# Mutating a minibinder against TusB

The target is sulfurtransferase complex subunit TusB from Alishewanella.

Target sequence: MKLITLTQPRFELQMLSACCAPEDRILLRQDAVYLCLQADLSLPVPVLALASDVNWRQITPLAQVELIDDARWVALSAQAKQNLLWN

Starting binder: GIYDVLNIVKNAKSLEEAKEKLKELVENMSDEELEELARKTKITVRIFKEEGPPSNMMLAMAFYFLLGLVLAERKRRGQ

Predicted starting complex, target first:
């Protein structure tokens, strides 16, 4: 499993999709959590968002994303075979 | 392993209690467990630096302390 992290709400979908395997996960951090406001957000793998980043920005998610806390984030990052920061 | 660290931080009443428990955990680890924890701790701290630390300050500080702890213990064991 790769954990692919976005820190900005802009990304190239075709390139991101080409890097995703079915077992991978996308994590929204920092300003990328604004993607949670897109109710029709469609990414190739399940999408997670760090709850503290969402809450700090006072976002009410409309997209189908799973909120995870800091401890879960650390556990996932430590378990992943790769951690990729998608700039 | 990493889940033991997360449990220690979750249950600690202070950073000092967390540090004491982490020292005990690391001292009692096998060489193989310590190598694995050191590797995972390096990854975690790198992610904190690249993406920003968690807002949970005790968790962040515990991992910065743990990095120094595991490296010192490996050096003490000649690793």
């Amino acid at each position: 499993m790769k954990l692919i992290t976005l820190t900005q709400p802009r990304f190239e979908l075709q390139m991101l999709s080409a890097c995703c395997a079915p077992e991978d996960r996308i994590l929204l951090r920092q300003d990328a959590v604004y993607l949670c406001l897109q109710a029709d957000l469609s990414l190739p793998v399940p999408v997670l968002a760090l709850a503290s980043d969402v809450n700090w920005r006072q976002i009410t998610p409309l997209a189908q994303v799973e909120l995870i806390d800091d401890a879960r984030w650390v556990a996932l990052s430590a378990q992943a075979k790769q951690n990729l920061l998608w700039n | 392993g990493i889940y033991d660290v997360l449990n220690i931080v979750k249950n600690a009443k202070s950073l000092e209690e967390a540090k004491e428990k982490l020292k005990e955990l690391v001292e009692n680890m096998s060489d193989e467990e310590l190598e694995e924890l050191a590797r995972k701790t390096k990854i975690t701290v790198r992610i904190f630096k690249e993406e920003g630390p968690p807002s949970n300050m005790m968790l962040a500080m515990a991992f910065y302390f743990l990095l120094g702890l595991v490296l010192a213990e490996r050096k003490r064991r000649g690793q």

All structures and binding effects here come from computation, not measurement.

## Trial 1

Problem: Binder loop residue Ser55 grazes the target's Ser52 and Asp70. Should I expect p.Ser55Asp to leave predicted binding intact, or change it?

Solution: Change it, much for the worse. The variant has no reliable modelled placement, perhaps because the new carboxylate repels Asp70. The starting design remains the baseline.

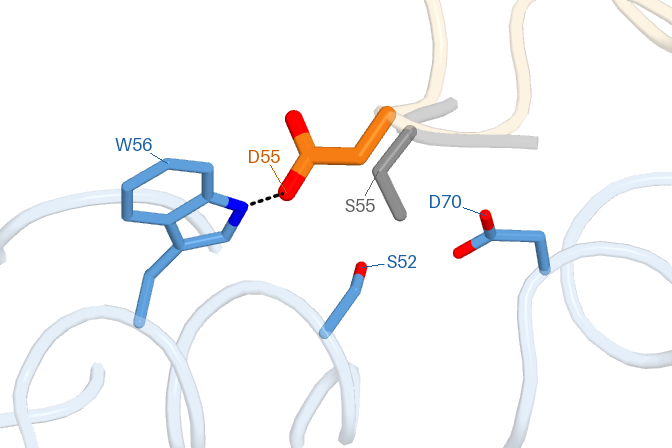
The p.Ser55Asp site near target Ser52, Trp56 and Asp70, with the old side chain gray, the new one orange and target residues blue. Only one of the repeated predictions is pictured each time, with dashes for its possible hydrogen bonds; the text counts only contacts that most of the models share.

## Trial 2

Problem: The binder's Tyr3, in helix 1, rests on target Ala75 and hydrogen-bonds to Gln79. Its Glu51, in helix 3, touches target Thr5 and makes a backbone hydrogen bond to Gln30. Does p.Tyr3Asp/p.Glu51Gln weaken or strengthen the predicted grip?

Solution: Strengthens it, and this pair enters the baseline. Asp3 has no lasting target contact, while Gln51 meets Thr5 and Leu85 and makes a backbone hydrogen bond to Arg29. Tyr3's contacts appear dispensable, but neither mutation can be credited alone.

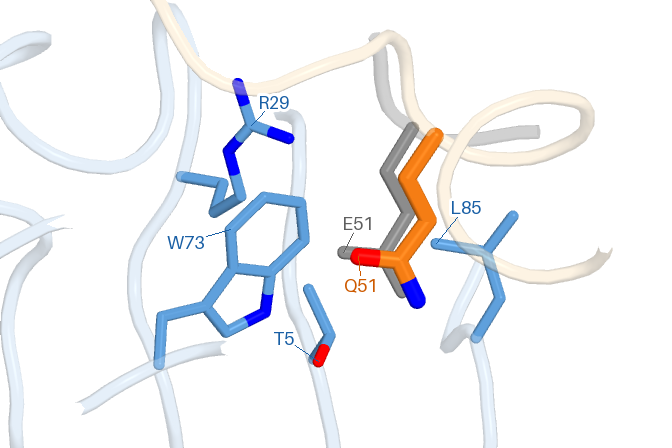
The p.Glu51Gln site with target Thr5, Arg29, Trp73 and Leu85.

## Trial 3

Problem: Pro53, in the binder's loop, lightly brushes target Arg29 and Trp73. Tell me whether the p.Pro53Gly variant gains or loses predicted affinity.

Solution: It loses a great deal, with no convincing bound arrangement. Proline restricts the backbone and glycine frees it, so Pro53 may matter more for loop shape than for contact. The baseline stays.

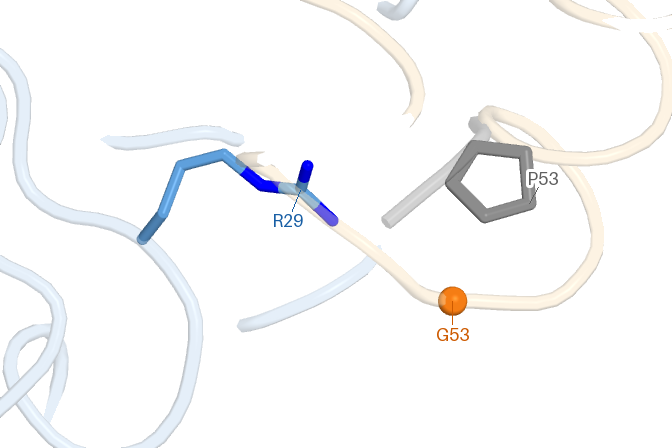
The p.Pro53Gly variant laid onto the earlier design's pose, near target Arg29.

## Trial 4

Problem: The binder's Phe48, in helix 3, lies against target Trp73 and Val74, and its Phe63, in helix 4, also meets Val74. Should I expect p.Phe48Tyr/p.Phe63Glu to preserve modelled binding, or change it?

Solution: Change it, sharply for the worse, so both phenylalanines stay. The variant cannot be placed with confidence. A hydroxyl and a carboxylate are both costly to bury against a hydrophobic patch, and either could be responsible.

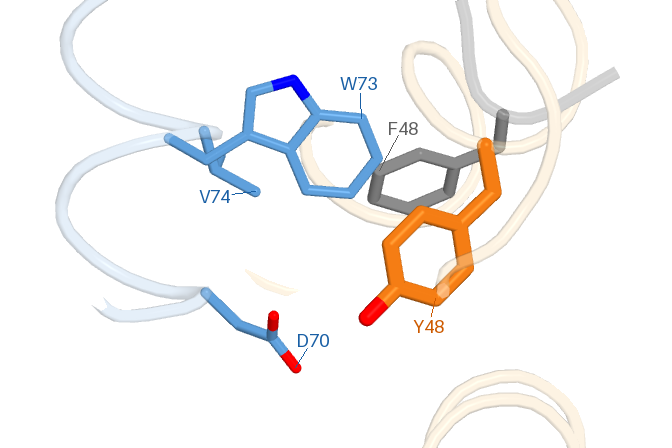
The p.Phe48Tyr site with target Asp70, Trp73 and Val74.

## Trial 5

Problem: In binder helix 3, Thr44 sits against target Val74 and Glu50 just reaches target Leu85. Could you advise whether p.Thr44Glu/p.Glu50Pro weakens or strengthens the computed grip?

Solution: Weakens it severely, leaving no dependable docking, and the baseline holds. Glu44 would bring charge to a nonpolar surface, while Pro50 could distort the helix. This trial cannot separate those effects.

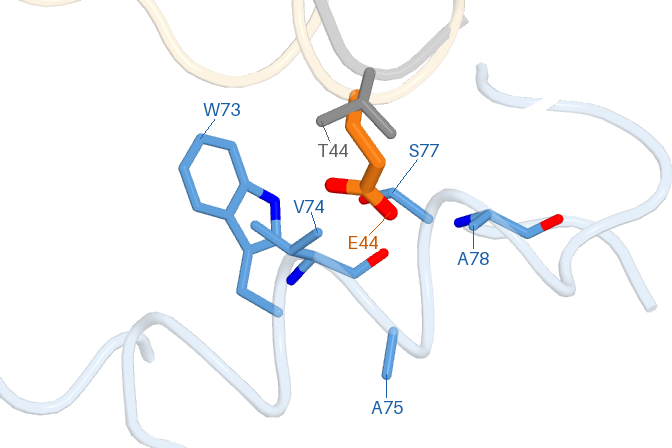
The p.Thr44Glu site, with the variant laid onto the earlier design's pose, near target Trp73, Val74, Ala75, Ser77 and Ala78.

## Trial 6

Problem: Leu59, in binder helix 4, leans on target Asp70. Tell me whether p.Leu59His gains or loses modelled affinity.

Solution: It loses heavily, and its position on the target becomes uncertain. Although its neighbor is acidic, leucine probably supplies a nonpolar fit that a flat, polar imidazole cannot match. Leu59 stays.

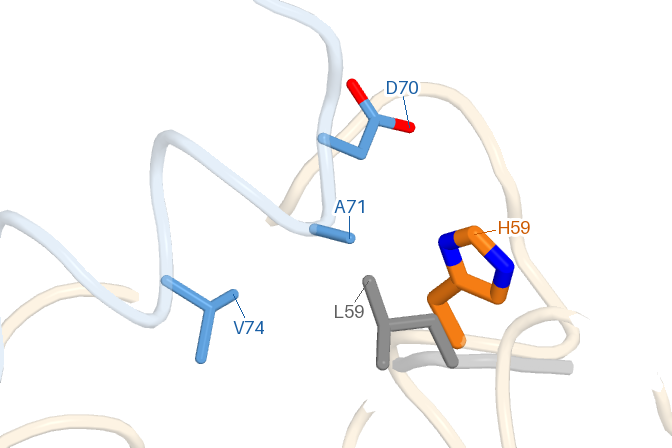
The p.Leu59His site with target Asp70, Ala71 and Val74.

## Trial 7

Problem: Ala60, in binder helix 4, makes no persistent contact with the target. Should I expect p.Ala60Asn to leave predicted binding intact, or change it?

Solution: Change it, for the better, and Asn60 joins the baseline. It has no regular target contact either, so the contacts do not explain the gain.

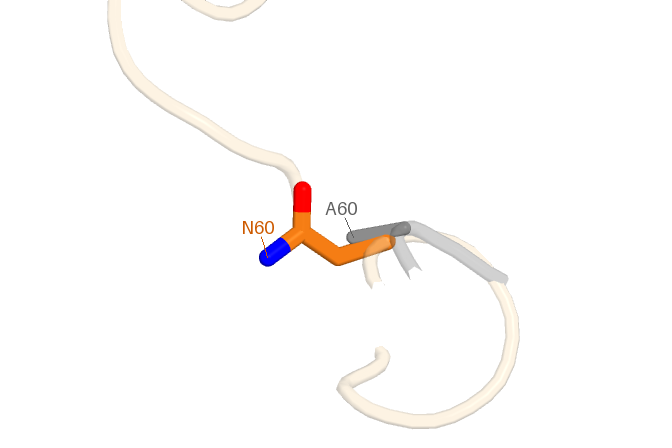
The p.Ala60Asn site, with no target residue close enough to draw.

## Trial 8

Problem: The binder's Phe48 covers target Trp73 and Val74. Does p.Phe48Lys weaken or strengthen the predicted grip?

Solution: Weakens it greatly, and no trustworthy complex emerges. With only this position changed, the likely cause is trading a broad hydrophobic ring for a flexible, charged chain that prefers water. The baseline keeps Phe48.

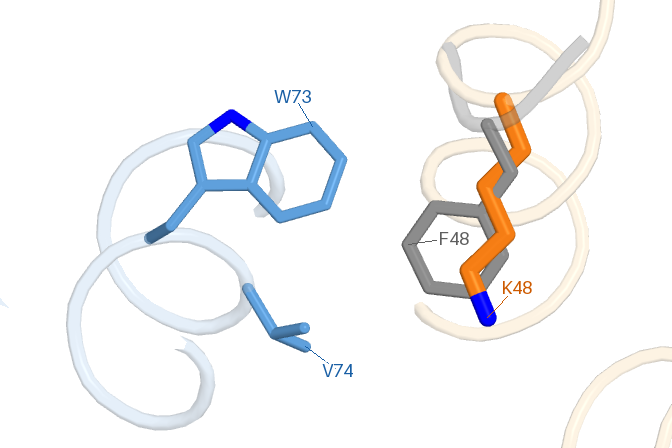
The p.Phe48Lys site with target Trp73 and Val74.

## Trial 9

Problem: The binder's Thr44 contacts target Val74 from helix 3. Tell me whether the p.Thr44Ile variant gains or loses computed affinity.

Solution: It gains affinity in the prediction and becomes the baseline. Ile44 still contacts Val74, keeping threonine's branched shape while replacing the hydroxyl with hydrocarbon. That probably suits this greasy surface, and agrees with the loss in the pair containing Glu44.

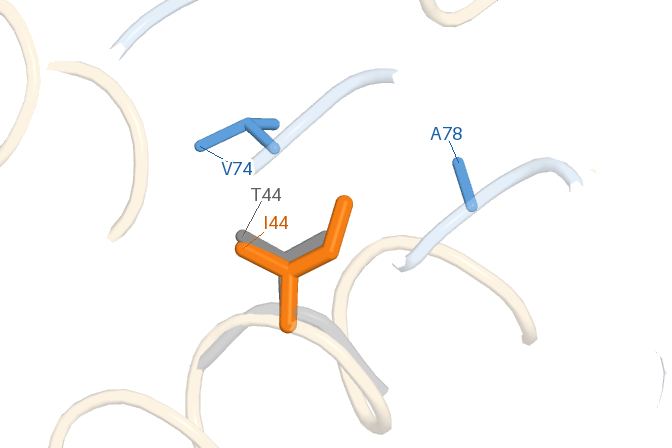
The p.Thr44Ile site with target Val74 and Ala78.

## Trial 10

Problem: In binder helix 3, Lys40 now only skims target Ala78. Binder Gln51 touches target Thr5 and makes backbone hydrogen bonds to Arg29 and Gln30. Should I expect p.Lys40Leu/p.Gln51Arg to preserve predicted binding, or change it?

Solution: Change it, far for the worse, so neither mutation is kept. Leu40 settles against Ala78, and binder Ile44 reaches target Ser77. Arg51 retains the backbone bonds and leaves Thr5 for Asn83 and Leu85, also hydrogen-bonding to Asn83's backbone. A positive charge near Arg29 may be unfavorable, but the contacts do not clearly explain the loss, and Leu40 could contribute.

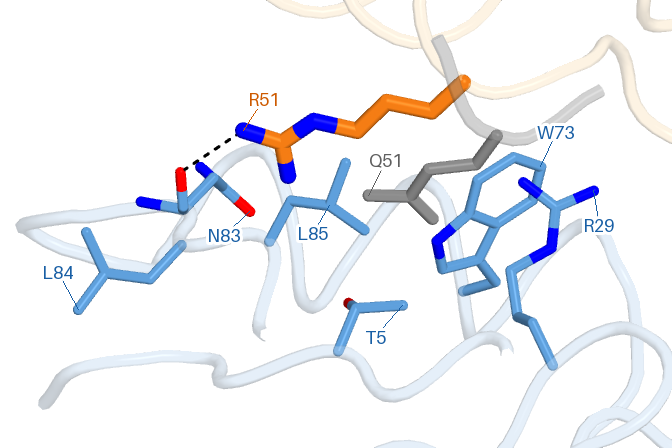
The p.Gln51Arg site with target Thr5, Arg29, Trp73, Asn83, Leu84 and Leu85.

## Trial 11

Problem: Binder loop residue Asn56 rests against target Asp70 and makes a backbone hydrogen bond to it, while Asn60 in helix 4 has no sustained target contact. Could you advise whether p.Asn56Ser/p.Asn60Pro weakens or strengthens the modelled grip?

Solution: Weakens it, and the baseline stands. Ser56 keeps the hydrogen bond but loses the packing, Pro60 stays clear of the target, and binder Ile44 picks up target Ser77 and Ala78. The smaller side chain at 56 or a proline straining helix 4 could account for the decline.

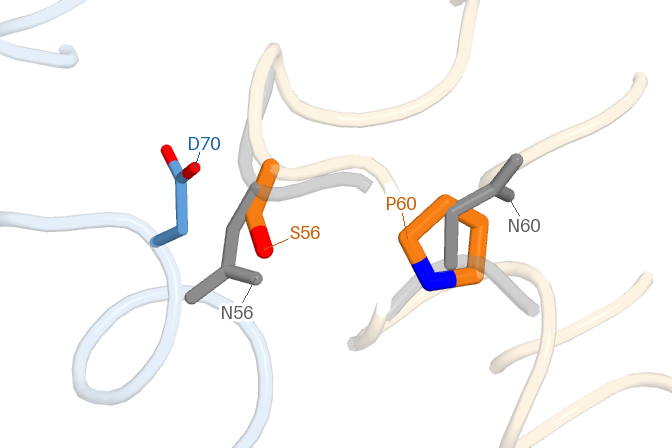
The p.Asn56Ser/p.Asn60Pro sites with target Asp70.

## Trial 12

Problem: The binder's Glu50 is at the fringe of target Leu85, and its Asn56 both contacts and backbone-bonds to target Asp70. Tell me whether p.Glu50Leu/p.Asn56Tyr gains or loses predicted affinity.

Solution: Neither; predicted affinity is about the same, and the baseline is unchanged. Leu50 remains marginal to Leu85, while Tyr56 preserves both interactions with Asp70. A backbone bond needs no particular side chain, which may explain the tolerance.

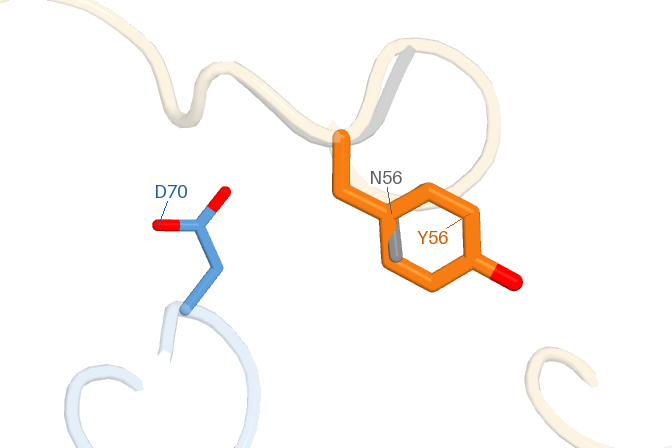
The p.Asn56Tyr site with target Asp70.

## Trial 13

Problem: Leu6, in binder helix 1, nestles against target Ala71, Val74 and Ala75. Should I expect p.Leu6Gln to leave computed binding intact, or change it?

Solution: Leave it essentially intact, so the baseline retains Leu6. Gln6 keeps Ala71 and Val74, loses Ala75 and adds a hydrogen bond to Ala71's backbone. That bond plausibly offsets the lost hydrophobic contact.

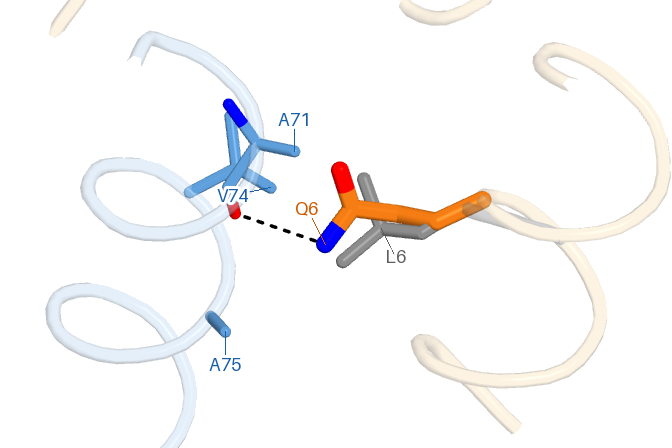
The p.Leu6Gln site with target Ala71, Val74 and Ala75.

## Trial 14

Problem: Binder Glu50 grazes target Leu85, and binder loop residue Pro54 fits against target Asp70 and Trp73. Does p.Glu50Phe/p.Pro54Asn weaken or strengthen the predicted grip?

Solution: Weakens it considerably, and the pair is dropped. Phe50 hardly engages Leu85, while Asn54 touches Trp73 and hydrogen-bonds to Asp70. However, the backbone bonds from binder Gln51 to target Arg29 and from binder Ser55 to Asp70 disappear. Removing proline may loosen the loop, though Phe50 cannot be ruled out.

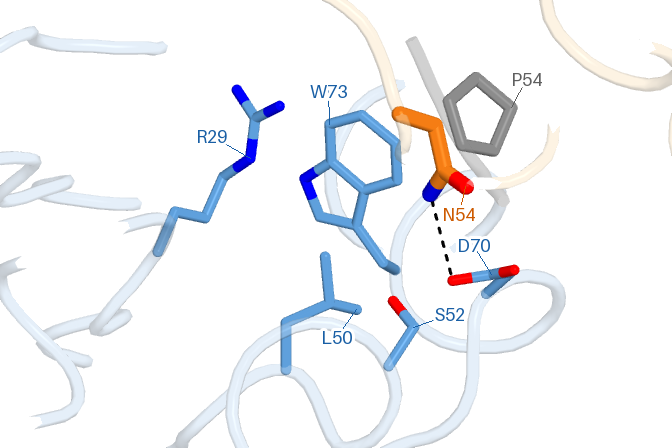
The p.Pro54Asn site with target Arg29, Leu50, Ser52, Asp70 and Trp73.

## Trial 15

Problem: In binder helix 3, Lys49 has no consistent target contact, while Gln51 meets target Thr5 and backbone-bonds to Arg29 and Gln30. Tell me whether p.Lys49Glu/p.Gln51Glu gains or loses modelled affinity.

Solution: Neither; modelled affinity is about level, and the baseline stays. Glu49 remains off the interface, and Glu51 keeps Thr5 and the Gln30 bond but not the Arg29 bond. Unless the mutations offset each other, position 51 accepts either residue, which cautions against crediting Gln51 for the gain in trial 2.

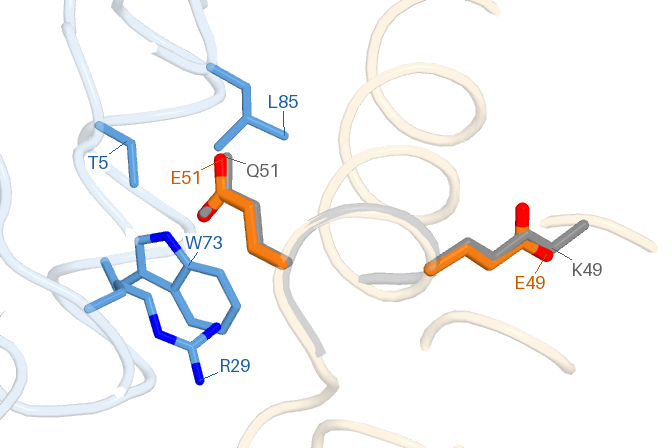
The p.Gln51Glu/p.Lys49Glu sites with target Thr5, Arg29, Trp73 and Leu85.

## Trial 16

Problem: The binder's Pro54 lies against target Asp70 and Trp73. Should I expect p.Pro54Asp to preserve predicted binding, or change it?

Solution: Change it, very much for the worse, so Pro54 stays. Asp54 still touches Trp73 but puts its negative charge beside Asp70. Binder Ile44 gains target Ser77 and Ala78, yet the backbone bonds from binder Gln51 and Gly52 to target Arg29, and from binder Ser55 to Asp70, are lost. The neutral Asn54 variant also shed backbone bonds, suggesting that repulsion compounds a loss of loop shape.

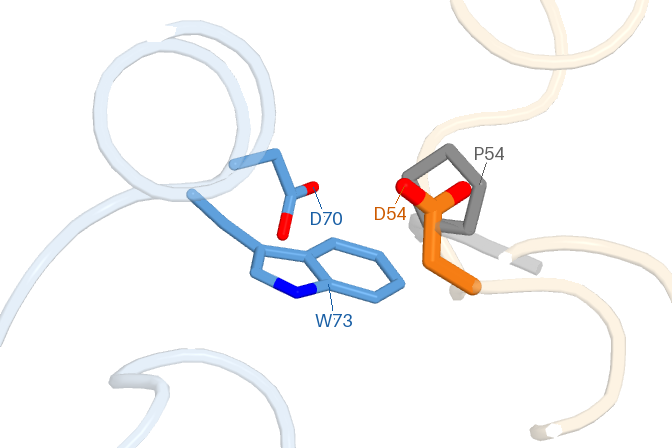
The p.Pro54Asp site with target Asp70 and Trp73.

## The final design

The best design carries p.Tyr3Asp/p.Thr44Ile/p.Glu51Gln/p.Ala60Asn. Its interface is confidently modelled, and its predicted binding is far better than that of the start.

Final binder: GIDDVLNIVKNAKSLEEAKEKLKELVENMSDEELEELARKTKIIVRIFKEQGPPSNMMLNMAFYFLLGLVLAERKRRGQ

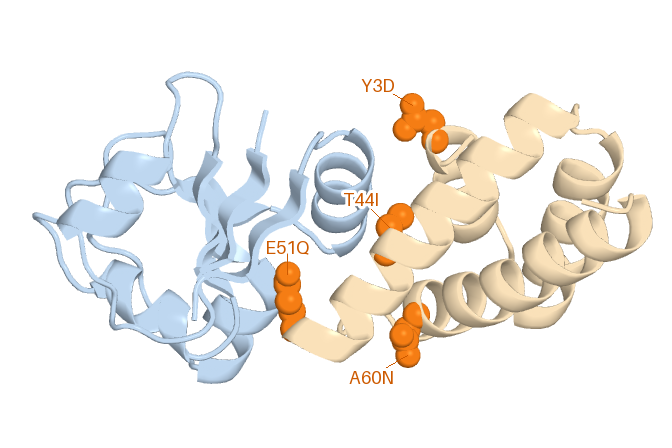
The whole final complex, with the target pale blue, the binder pale orange and side chains that differ from the start as orange spheres.

## What TusB wants from a binder

The predictions favor hydrophobic side chains around the target's Trp73 and Val74. Binder Ile44, Phe48 and Phe63 meet Val74, while Ile47 and Phe48 cover Trp73, with Ile47 also reaching Asn83. Isoleucine beats threonine at 44, and every variant that puts a charge at 44, 48 or 63 fares badly, though only Lys48 is tested alone. Nearby, binder Ile2 meets target Ala78, and binder position 6 accepts leucine or glutamine.

They also favor a firmly shaped loop, with binder positions 51 and 52 making backbone hydrogen bonds to target Arg29 or Gln30, and 55 and 56 to target Asp70. Keep Pro53 and Pro54, prefer leucine to histidine at 59, and avoid aspartate at 54 or 55, close to Asp70.

Elsewhere the models allow more latitude. Binder position 51 appears to take glutamine or glutamate, and 56 asparagine or tyrosine, while Arg51 and Ser56 occur only in pairs that lose ground. Asparagine is favored over alanine at 60, for reasons the contacts do not reveal.